# Mutating a nanobody against a Caudoviricetes acetyltransferase

The target is an acetyltransferase from unclassified Caudoviricetes.

Target sequence: MEDGTHEFKYESASCDVVIRKGVAKVLYVYSKHRGRGHAKGLLRRVTEWADENGLELTLTAQGYGGPVQTMLDQNQLIKFYESFGFERADDEGCMTHVEMIRRVA

Starting nanobody, numbered sequentially along the chain: QVQLVESGGGLVQPGGSLRLSCAASRSLSEFPLVGWYRQAPGKERESVASHTLTGRTFYADSVKGRFTISRDNAKNTVYLQMNSLKPEDTAVYYCTTEDEYGYKPSWGQGTQVTVSS

Co-folded model of the target and the binder:
């Protein structure tokens, strides 16, 4: 997969995906109508696309202090991403910016 | 490190308009997000408007419908069009960028916006 920037959308949810050297960074996951499974559907599409293209996914979980508002606190946000196969990738225990990685399924 | 220079602030009457500019020393496409924050006296710095690489925008509730963020990648410039200004919009407005990890290593010096009769 060549380097580039993509936008994914599902219902009222969206995110940016930036690809560099076979690794895709998921950025700014947002859902306008929360609690309706839109972000879940979005991430299902992103992860399916990543597997189809052999892409590892990374992200930084940041439930507070970012430009995109979320209903989830930091622990809930981490658990949400874990349900799609993401795992914490840092060992420092940073609570505000948690690096996560999802390997190709 | 990118250098950011804000301009376009000033004194304006309620209901008026201003357009802020933020010139960057490097290509804006290097940053996943560029945005505007503001800080009024005695208040915390707050996010006002943000623009991602794919063109998605986010606004504070207090400015939705009145402010518009845009960017011109050819000029390495981010704009904030502020319409229907209110006294509560009085603040120093800062331009910033985010890295891919969500940190903001670069901020402009700020530009003062004062909305007063």
């Amino acid at each position: 997969m060549e380097d580039g920037t993509h936008e994914f959308k599902y219902e009222s949810a969206s995110c940016d995906v930036v690809i560099r050297k076979g690794v895709a960074k998921v950025l700014y996951v947002y859902s306008k109508h929360r609690g309706r499974g839109h972000a879940k559907g979005l991430l299902r599409r992103v992860t399916e696309w990543a597997d189809e293209n052999g892409l590892e996914l990374t992200l930084t979980a940041q439930g507070y202090g970012g430009p995109v508002q979320t209903m989830l606190d930091q622990n809930q946000l981490i658990k949400f991403y874990e349900s799609f196969g993401f795992e914490r990738a840092d060992d420092e225990g940073c609570m505000t910016h948690v690096e996560m990685i999802r390997r190709v399924a | 490190q990118v250098q950011l220079v804000e301009s376009g602030g000033g004194l304006v009457q309620p209901g008026g308009s201003l357009r802020l500019s933020c010139a960057a020393s490097r290509s804006l496409s290097e940053f996943p997000l560029v945005g505007w924050y503001r800080q009024a006296p005695g208040k915390e710095r707050e996010s006002v408007a943000s623009h991602t690489l794919t063109g998605r925008t986010f606004y504070a509730d207090s400015v939705k419908g009145r402010f518009t963020i845009s960017r011109d990648n050819a000029k390495n410039t981010v704009y904030l069009q502020m319409n229907s200004l209110k006294p509560e919009d009085t603040a120093v407005y800062y331009c910033t960028t985010e890295d891919e990890y969500g940190y903001k290593p670069s901020w402009g010096q700020g530009t003062q916006v004062t909305v007063s009769s």

All structures and binding outcomes here come from computation, not experiment.

## 1. Positions 56, 101 and 103

Mutating arginine 56 to methionine, tyrosine 101 to threonine and tyrosine 103 to glutamine ranks far worse than the starting nanobody, which remains the working design. Arg56, in CDR2, forms a salt bridge with target Asp16 and hydrogen bonds to the target backbone at Ser14, Leu27 and Tyr28. Methionine's side chain can do neither, and the mutant cannot be placed reliably. The CDR3 tyrosines, which lay against target Glu99 and His97, may also be missed.

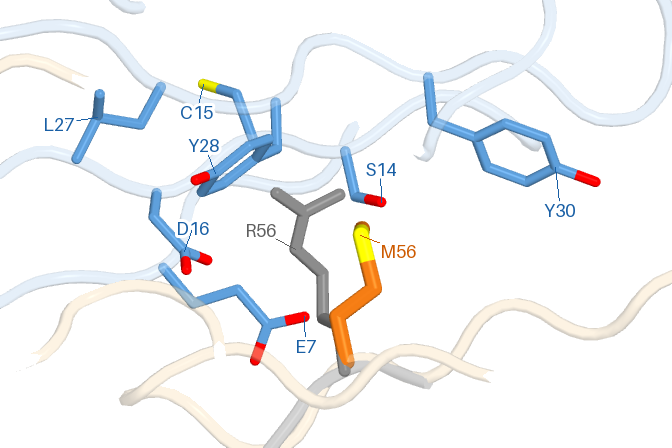
Arginine 56 (gray) to methionine (orange), overlaid on the earlier pose, with target residues including Ser14, Asp16 and Tyr28 (blue). The close-ups each come from a single predicted structure, whose polar contacts are dashed; the text follows the consensus of the predictions, so the two can differ.

## 2. Position 98

Glutamate 98 to glutamine, in CDR3, ranks worse. The neutral amide keeps the hydrogen bond to target Tyr28 but packs against that ring instead of target Pro67. Binder Arg56 also loses its packing with Tyr28, so the cost may lie in small rearrangements around the ring.

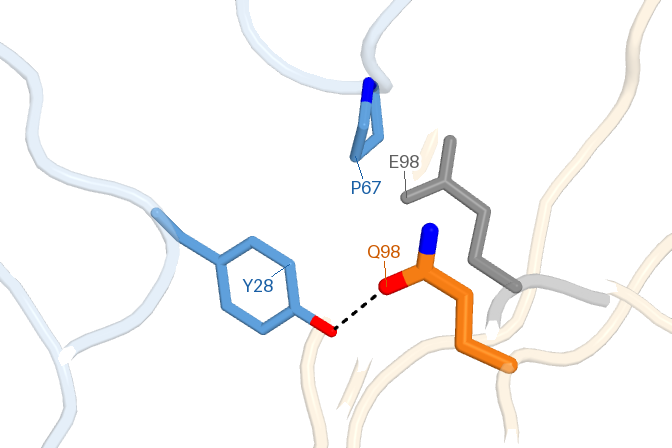
Glutamate 98 to glutamine, with target Tyr28 and Pro67.

## 3. Position 32

Proline 32 to asparagine, in CDR1, ranks about the same and is not kept. Both side chains rest against target Leu27 and Tyr28, which suggests that this spot accepts a modest polar residue and does not need proline's rigid ring.

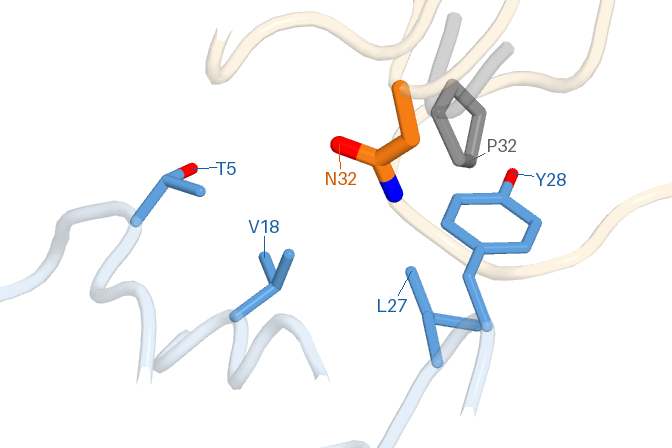
Proline 32 to asparagine, with target Leu27 and Tyr28.

## 4. Positions 33, 52 and 103

With leucine 33 to valine, threonine 52 to arginine and tyrosine 103 to glutamine, the mutant ranks far worse. No dependable pose emerges. Binder Leu33 contacted target Tyr28 and Pro67, while Thr52 sat between target Asp16 and Tyr28. Valine may be too short and arginine too bulky, though neither is tested alone.

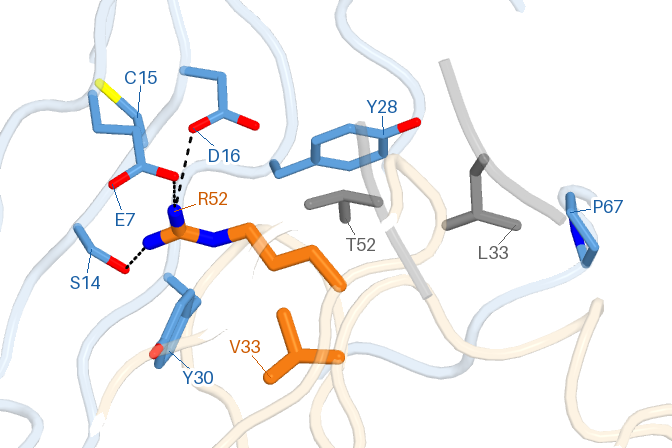
Threonine 52 to arginine and leucine 33 to valine, with target Asp16, Tyr28 and Pro67.

## 5. Positions 50, 99 and 103

Serine 50 to glycine, aspartate 99 to valine and tyrosine 103 to aspartate leave the rank essentially unchanged and are set aside. None of the new residues holds a lasting target contact, and packing against target His97 disappears. The pose shifts, letting framework Tyr37 and Ser47 hydrogen-bond to the target backbone from Gly65 to Pro67, which may offset the losses.

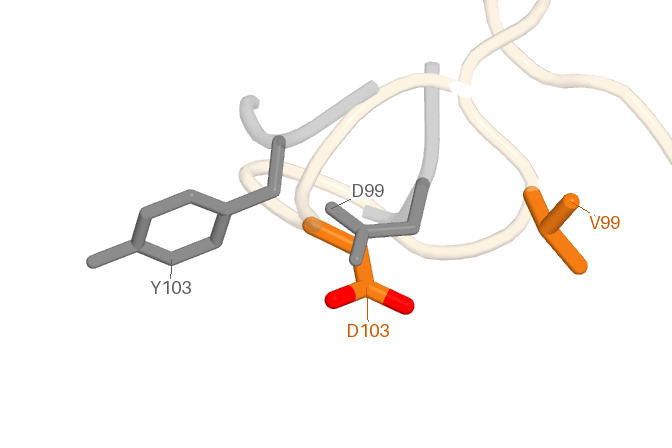
Tyrosine 103 to aspartate and aspartate 99 to valine, with the old binder overlaid on the new pose.

## 6. Positions 98, 101 and 103

Combining glutamate 98 to glutamine, tyrosine 101 to tryptophan and tyrosine 103 to lysine ranks far worse. Trp101 reaches target Val18, Arg20 and Lys25, but Gln98 only grazes target Tyr28 and Pro67, and Lys103 finds no stable partner. Gln98 ranks worse by itself and plausibly explains part of the drop.

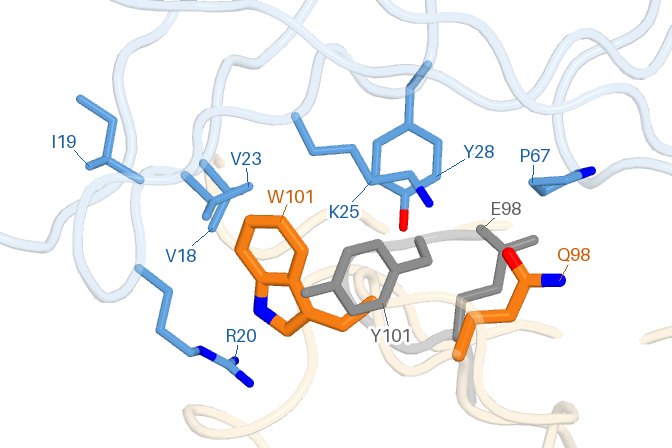
Tyrosine 101 to tryptophan and glutamate 98 to glutamine, overlaid on the new pose, with target Val18, Arg20, Lys25 and Tyr28.

## 7. Position 33

Leucine 33 to serine, alone, ranks far worse. This CDR1 leucine lay against the rings of target Tyr28 and Pro67, and with small, polar serine the complex is no longer confidently predicted. That patch appears to need hydrophobic cover.

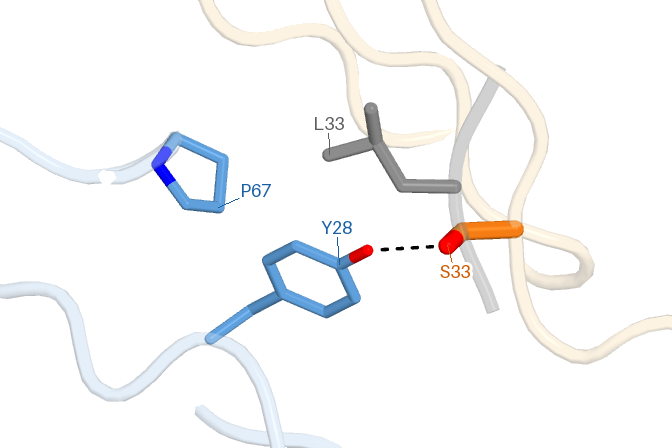
Leucine 33 to serine, with target Tyr28 and Pro67.

## 8. Position 103

The single mutation tyrosine 103 to glutamine ranks worse. Aromatic packing against target His97 gives way to a faint touch on target Lys25, and binder Arg56 stops packing against target Glu7. Mutant 5 loses the His97 contact without penalty, so that loss probably matters only when too little compensates.

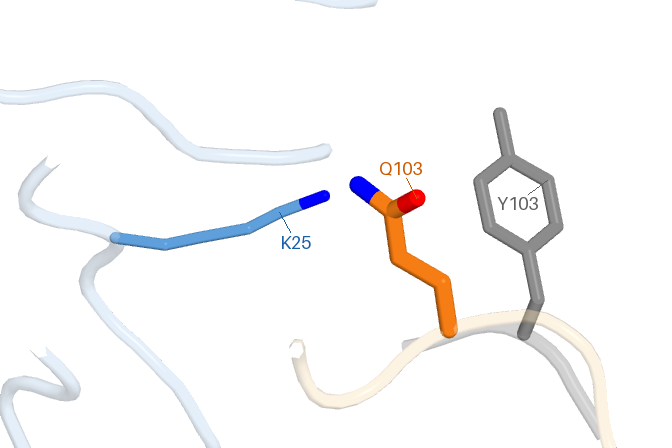
Tyrosine 103 to glutamine, overlaid on the new pose, with target Lys25.

## 9. Positions 54, 98 and 100

Threonine 54 to serine, glutamate 98 to proline and glutamate 100 to aspartate together rank far worse. The binding arrangement becomes uncertain. Proline cannot reproduce Glu98's hydrogen bond to target Tyr28 and may distort CDR3. Serine keeps a hydroxyl for target Asp16 but offers less packing surface to target Thr5 and Glu7. The individual effects remain unresolved.

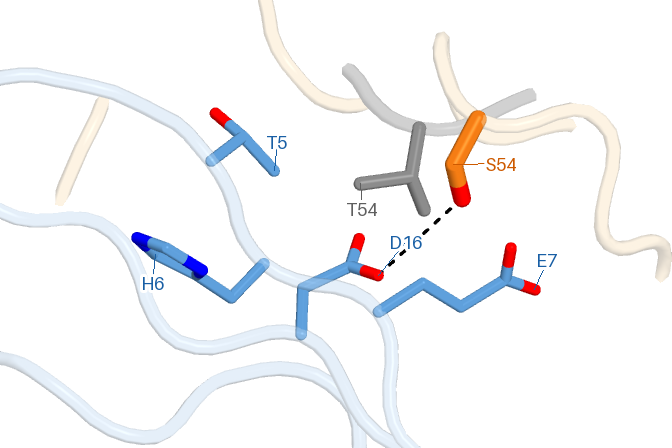
Threonine 54 to serine, with target Thr5, Glu7 and Asp16.

## 10. Positions 57, 100 and 105

The mutant carrying threonine 57 to lysine, glutamate 100 to aspartate and proline 105 to glutamate ranks about level with the working design and is not adopted. Glu100 only brushed the target, whereas the shorter Asp100 forms a salt bridge with target Arg20. Binder positions 57 and 105 make no consistent contact before or after. In this combination, the added charge pair brings no net gain.

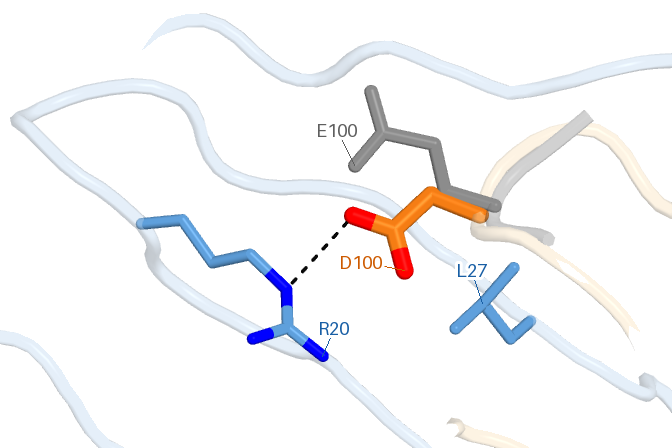
Glutamate 100 to aspartate, with target Arg20 and Leu27.

## 11. Positions 32, 100 and 101

Proline 32 to serine, glutamate 100 to aspartate and tyrosine 101 to tryptophan rank better, and this mutant becomes the working design. Ser32 adds a hydrogen bond to target Tyr28, and Asp100 again pairs with target Arg20. Where Tyr101 lay against target Glu99, the broader indole covers target Val18, Arg20, Val23 and Lys25, whose hydrocarbon portions suit a large ring. Asp100 and Trp101 each appeared earlier without a gain, so the benefit may depend on Ser32 or on the combination.

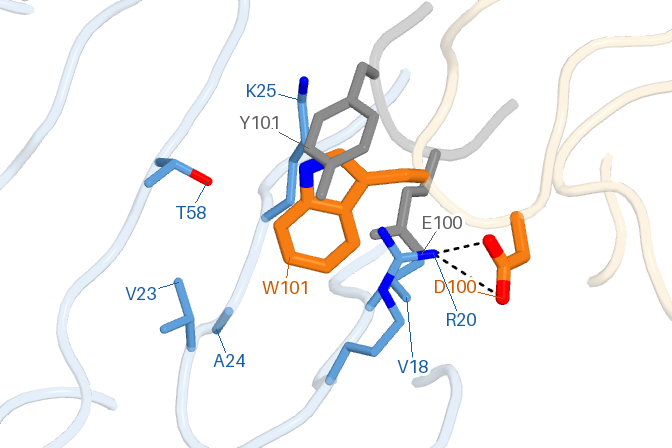
Tyrosine 101 to tryptophan and glutamate 100 to aspartate, overlaid on the new pose, with target Val18, Arg20, Val23 and Lys25.

## 12. Positions 50, 54 and 58

In CDR2, serine 50 to threonine, threonine 54 to lysine and phenylalanine 58 to leucine rank far worse than the new working design. No convincing complex results. Lysine removes the compact hydroxyl group that bonded to target Asp16, and leucine removes the ring that met target Tyr30 and Val68. Either could be responsible, as could added bulk at binder position 50.

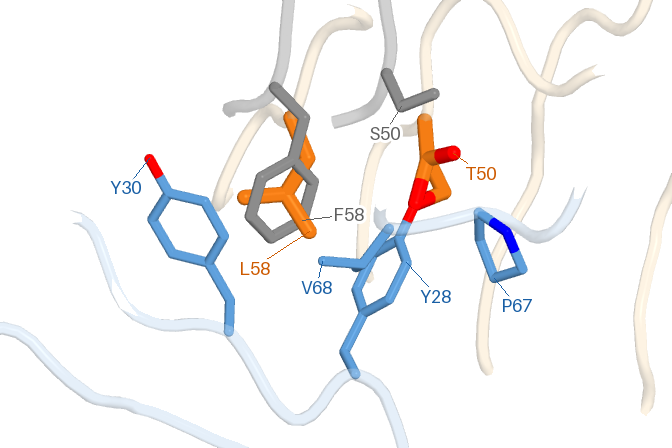
Phenylalanine 58 to leucine and serine 50 to threonine, with target Tyr30, Pro67 and Val68.

## 13. Position 103

On its own, tyrosine 103 to lysine ranks better and is carried forward. Tyr103 had been packing against and hydrogen-bonding to target Lys25 and Glu99. Lysine forms a salt bridge with Glu99, although it sits near the like charge of Lys25. Binder Arg56 gains a hydrogen bond to the backbone of target Leu27, and the Trp101 backbone gains one to target Lys25, so part of the benefit may be indirect.

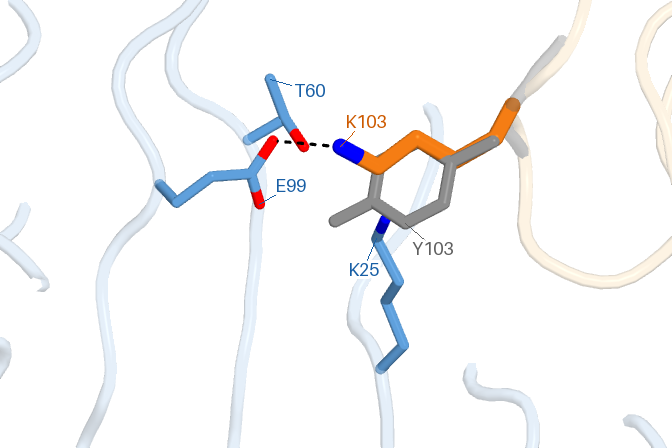
Tyrosine 103 to lysine, with target Lys25, Thr60 and Glu99.

## 14. Positions 29, 33 and 105

Adding serine 29 to arginine, leucine 33 to isoleucine and proline 105 to arginine ranks better, and all three join the working design. Ile33 preserves the hydrophobic contact with target Tyr28 and Pro67, Arg105 just reaches Pro67, and Arg29 has no regular target partner. Binder Lys103 loses both its salt bridge and its closeness to target Lys25. These contacts do not clearly explain the gain.

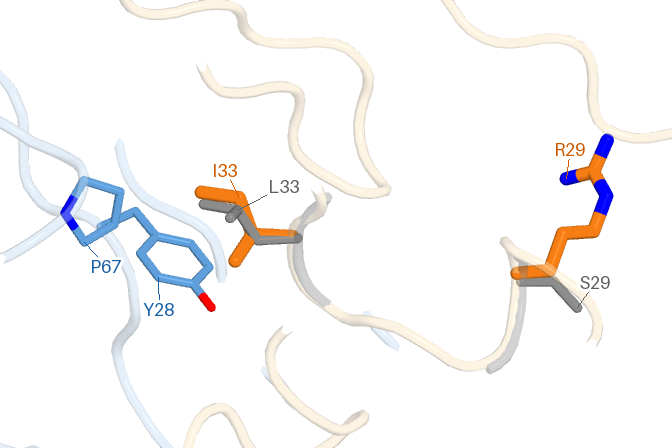
Leucine 33 to isoleucine and serine 29 to arginine, with target Tyr28 and Pro67.

## 15. Positions 32, 33 and 105

Serine 32 to asparagine, isoleucine 33 to proline and arginine 105 to phenylalanine rank far worse. The nanobody has no trustworthy placement. Proline at 33 is a likely contributor, since it restricts the backbone and shortens the side chain covering target Tyr28 and Pro67. Asparagine at 32 was tolerated earlier, although here it replaces a serine bonded to Tyr28.

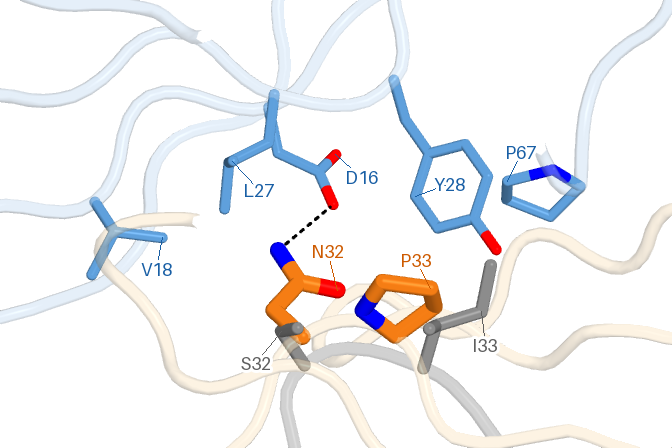
Serine 32 to asparagine and isoleucine 33 to proline, with target Leu27, Tyr28 and Pro67.

## 16. Positions 32, 33 and 50

With serine 32 to alanine, isoleucine 33 to leucine and serine 50 to tryptophan, the design ranks far worse. Ala32 still touches target Tyr28 but loses the hydrogen bond, Leu33 keeps the same partners, and Trp50 presses against target Pro67, which serine only skimmed. The missing hydroxyl or the bulky indole may be costly, but the contacts hardly account for so large a drop.

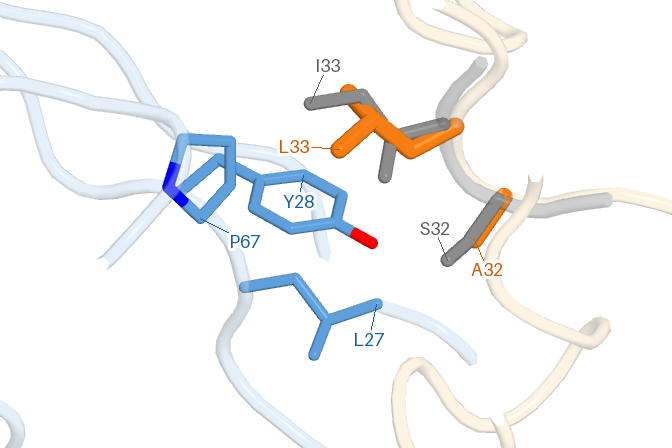
Isoleucine 33 to leucine and serine 32 to alanine, with target Leu27, Tyr28 and Pro67.

## The final design and what the target favors

Mutant 14 is the best overall and ranks far better than the start, with a confidently predicted interface. It carries Arg29, Ser32, Ile33, Asp100, Trp101, Lys103 and Arg105.

Final sequence: QVQLVESGGGLVQPGGSLRLSCAASRSLREFSIVGWYRQAPGKERESVASHTLTGRTFYADSVKGRFTISRDNAKNTVYLQMNSLKPEDTAVYYCTTEDDWGKKRSWGQGTQVTVSS

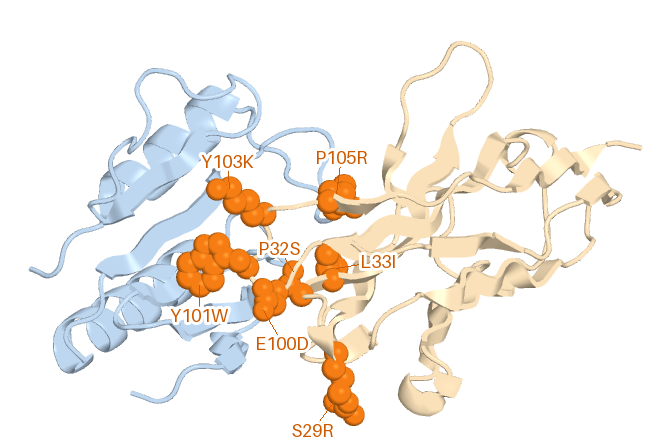
The final complex, with the target pale blue, the binder pale orange and side chains that differ from the start as orange spheres.

The predictions favor a binder that surrounds target Tyr28. The clearest preference is for leucine or isoleucine at binder position 33, covering that ring and target Pro67. Beside it, Ser32 and Glu98 supply hydrogen bonds, with glutamate preferred over glutamine.

In CDR2, the favored design keeps Arg56 for target Asp16 and the nearby backbone, compact Thr54 for the same aspartate, and aromatic Phe58 for target Tyr30 and Val68. These positions change only in combination, so their separate importance is inferred. In CDR3, it pairs acidic Asp100 with target Arg20 and lays Trp101 across the patch around target Val18 and Val23. Lysine is favored at 103 in this setting, although its salt bridge does not persist. Framework Tyr37 and Glu44 add hydrogen bonds to target Gly65 and Tyr64.

The predictions disfavor serine at binder position 33 and glutamine at 98 or 103. Combined mutations also argue, less directly, against proline at 33 or 98, large residues at 50, 52 or 54, and replacing Arg56 or Phe58.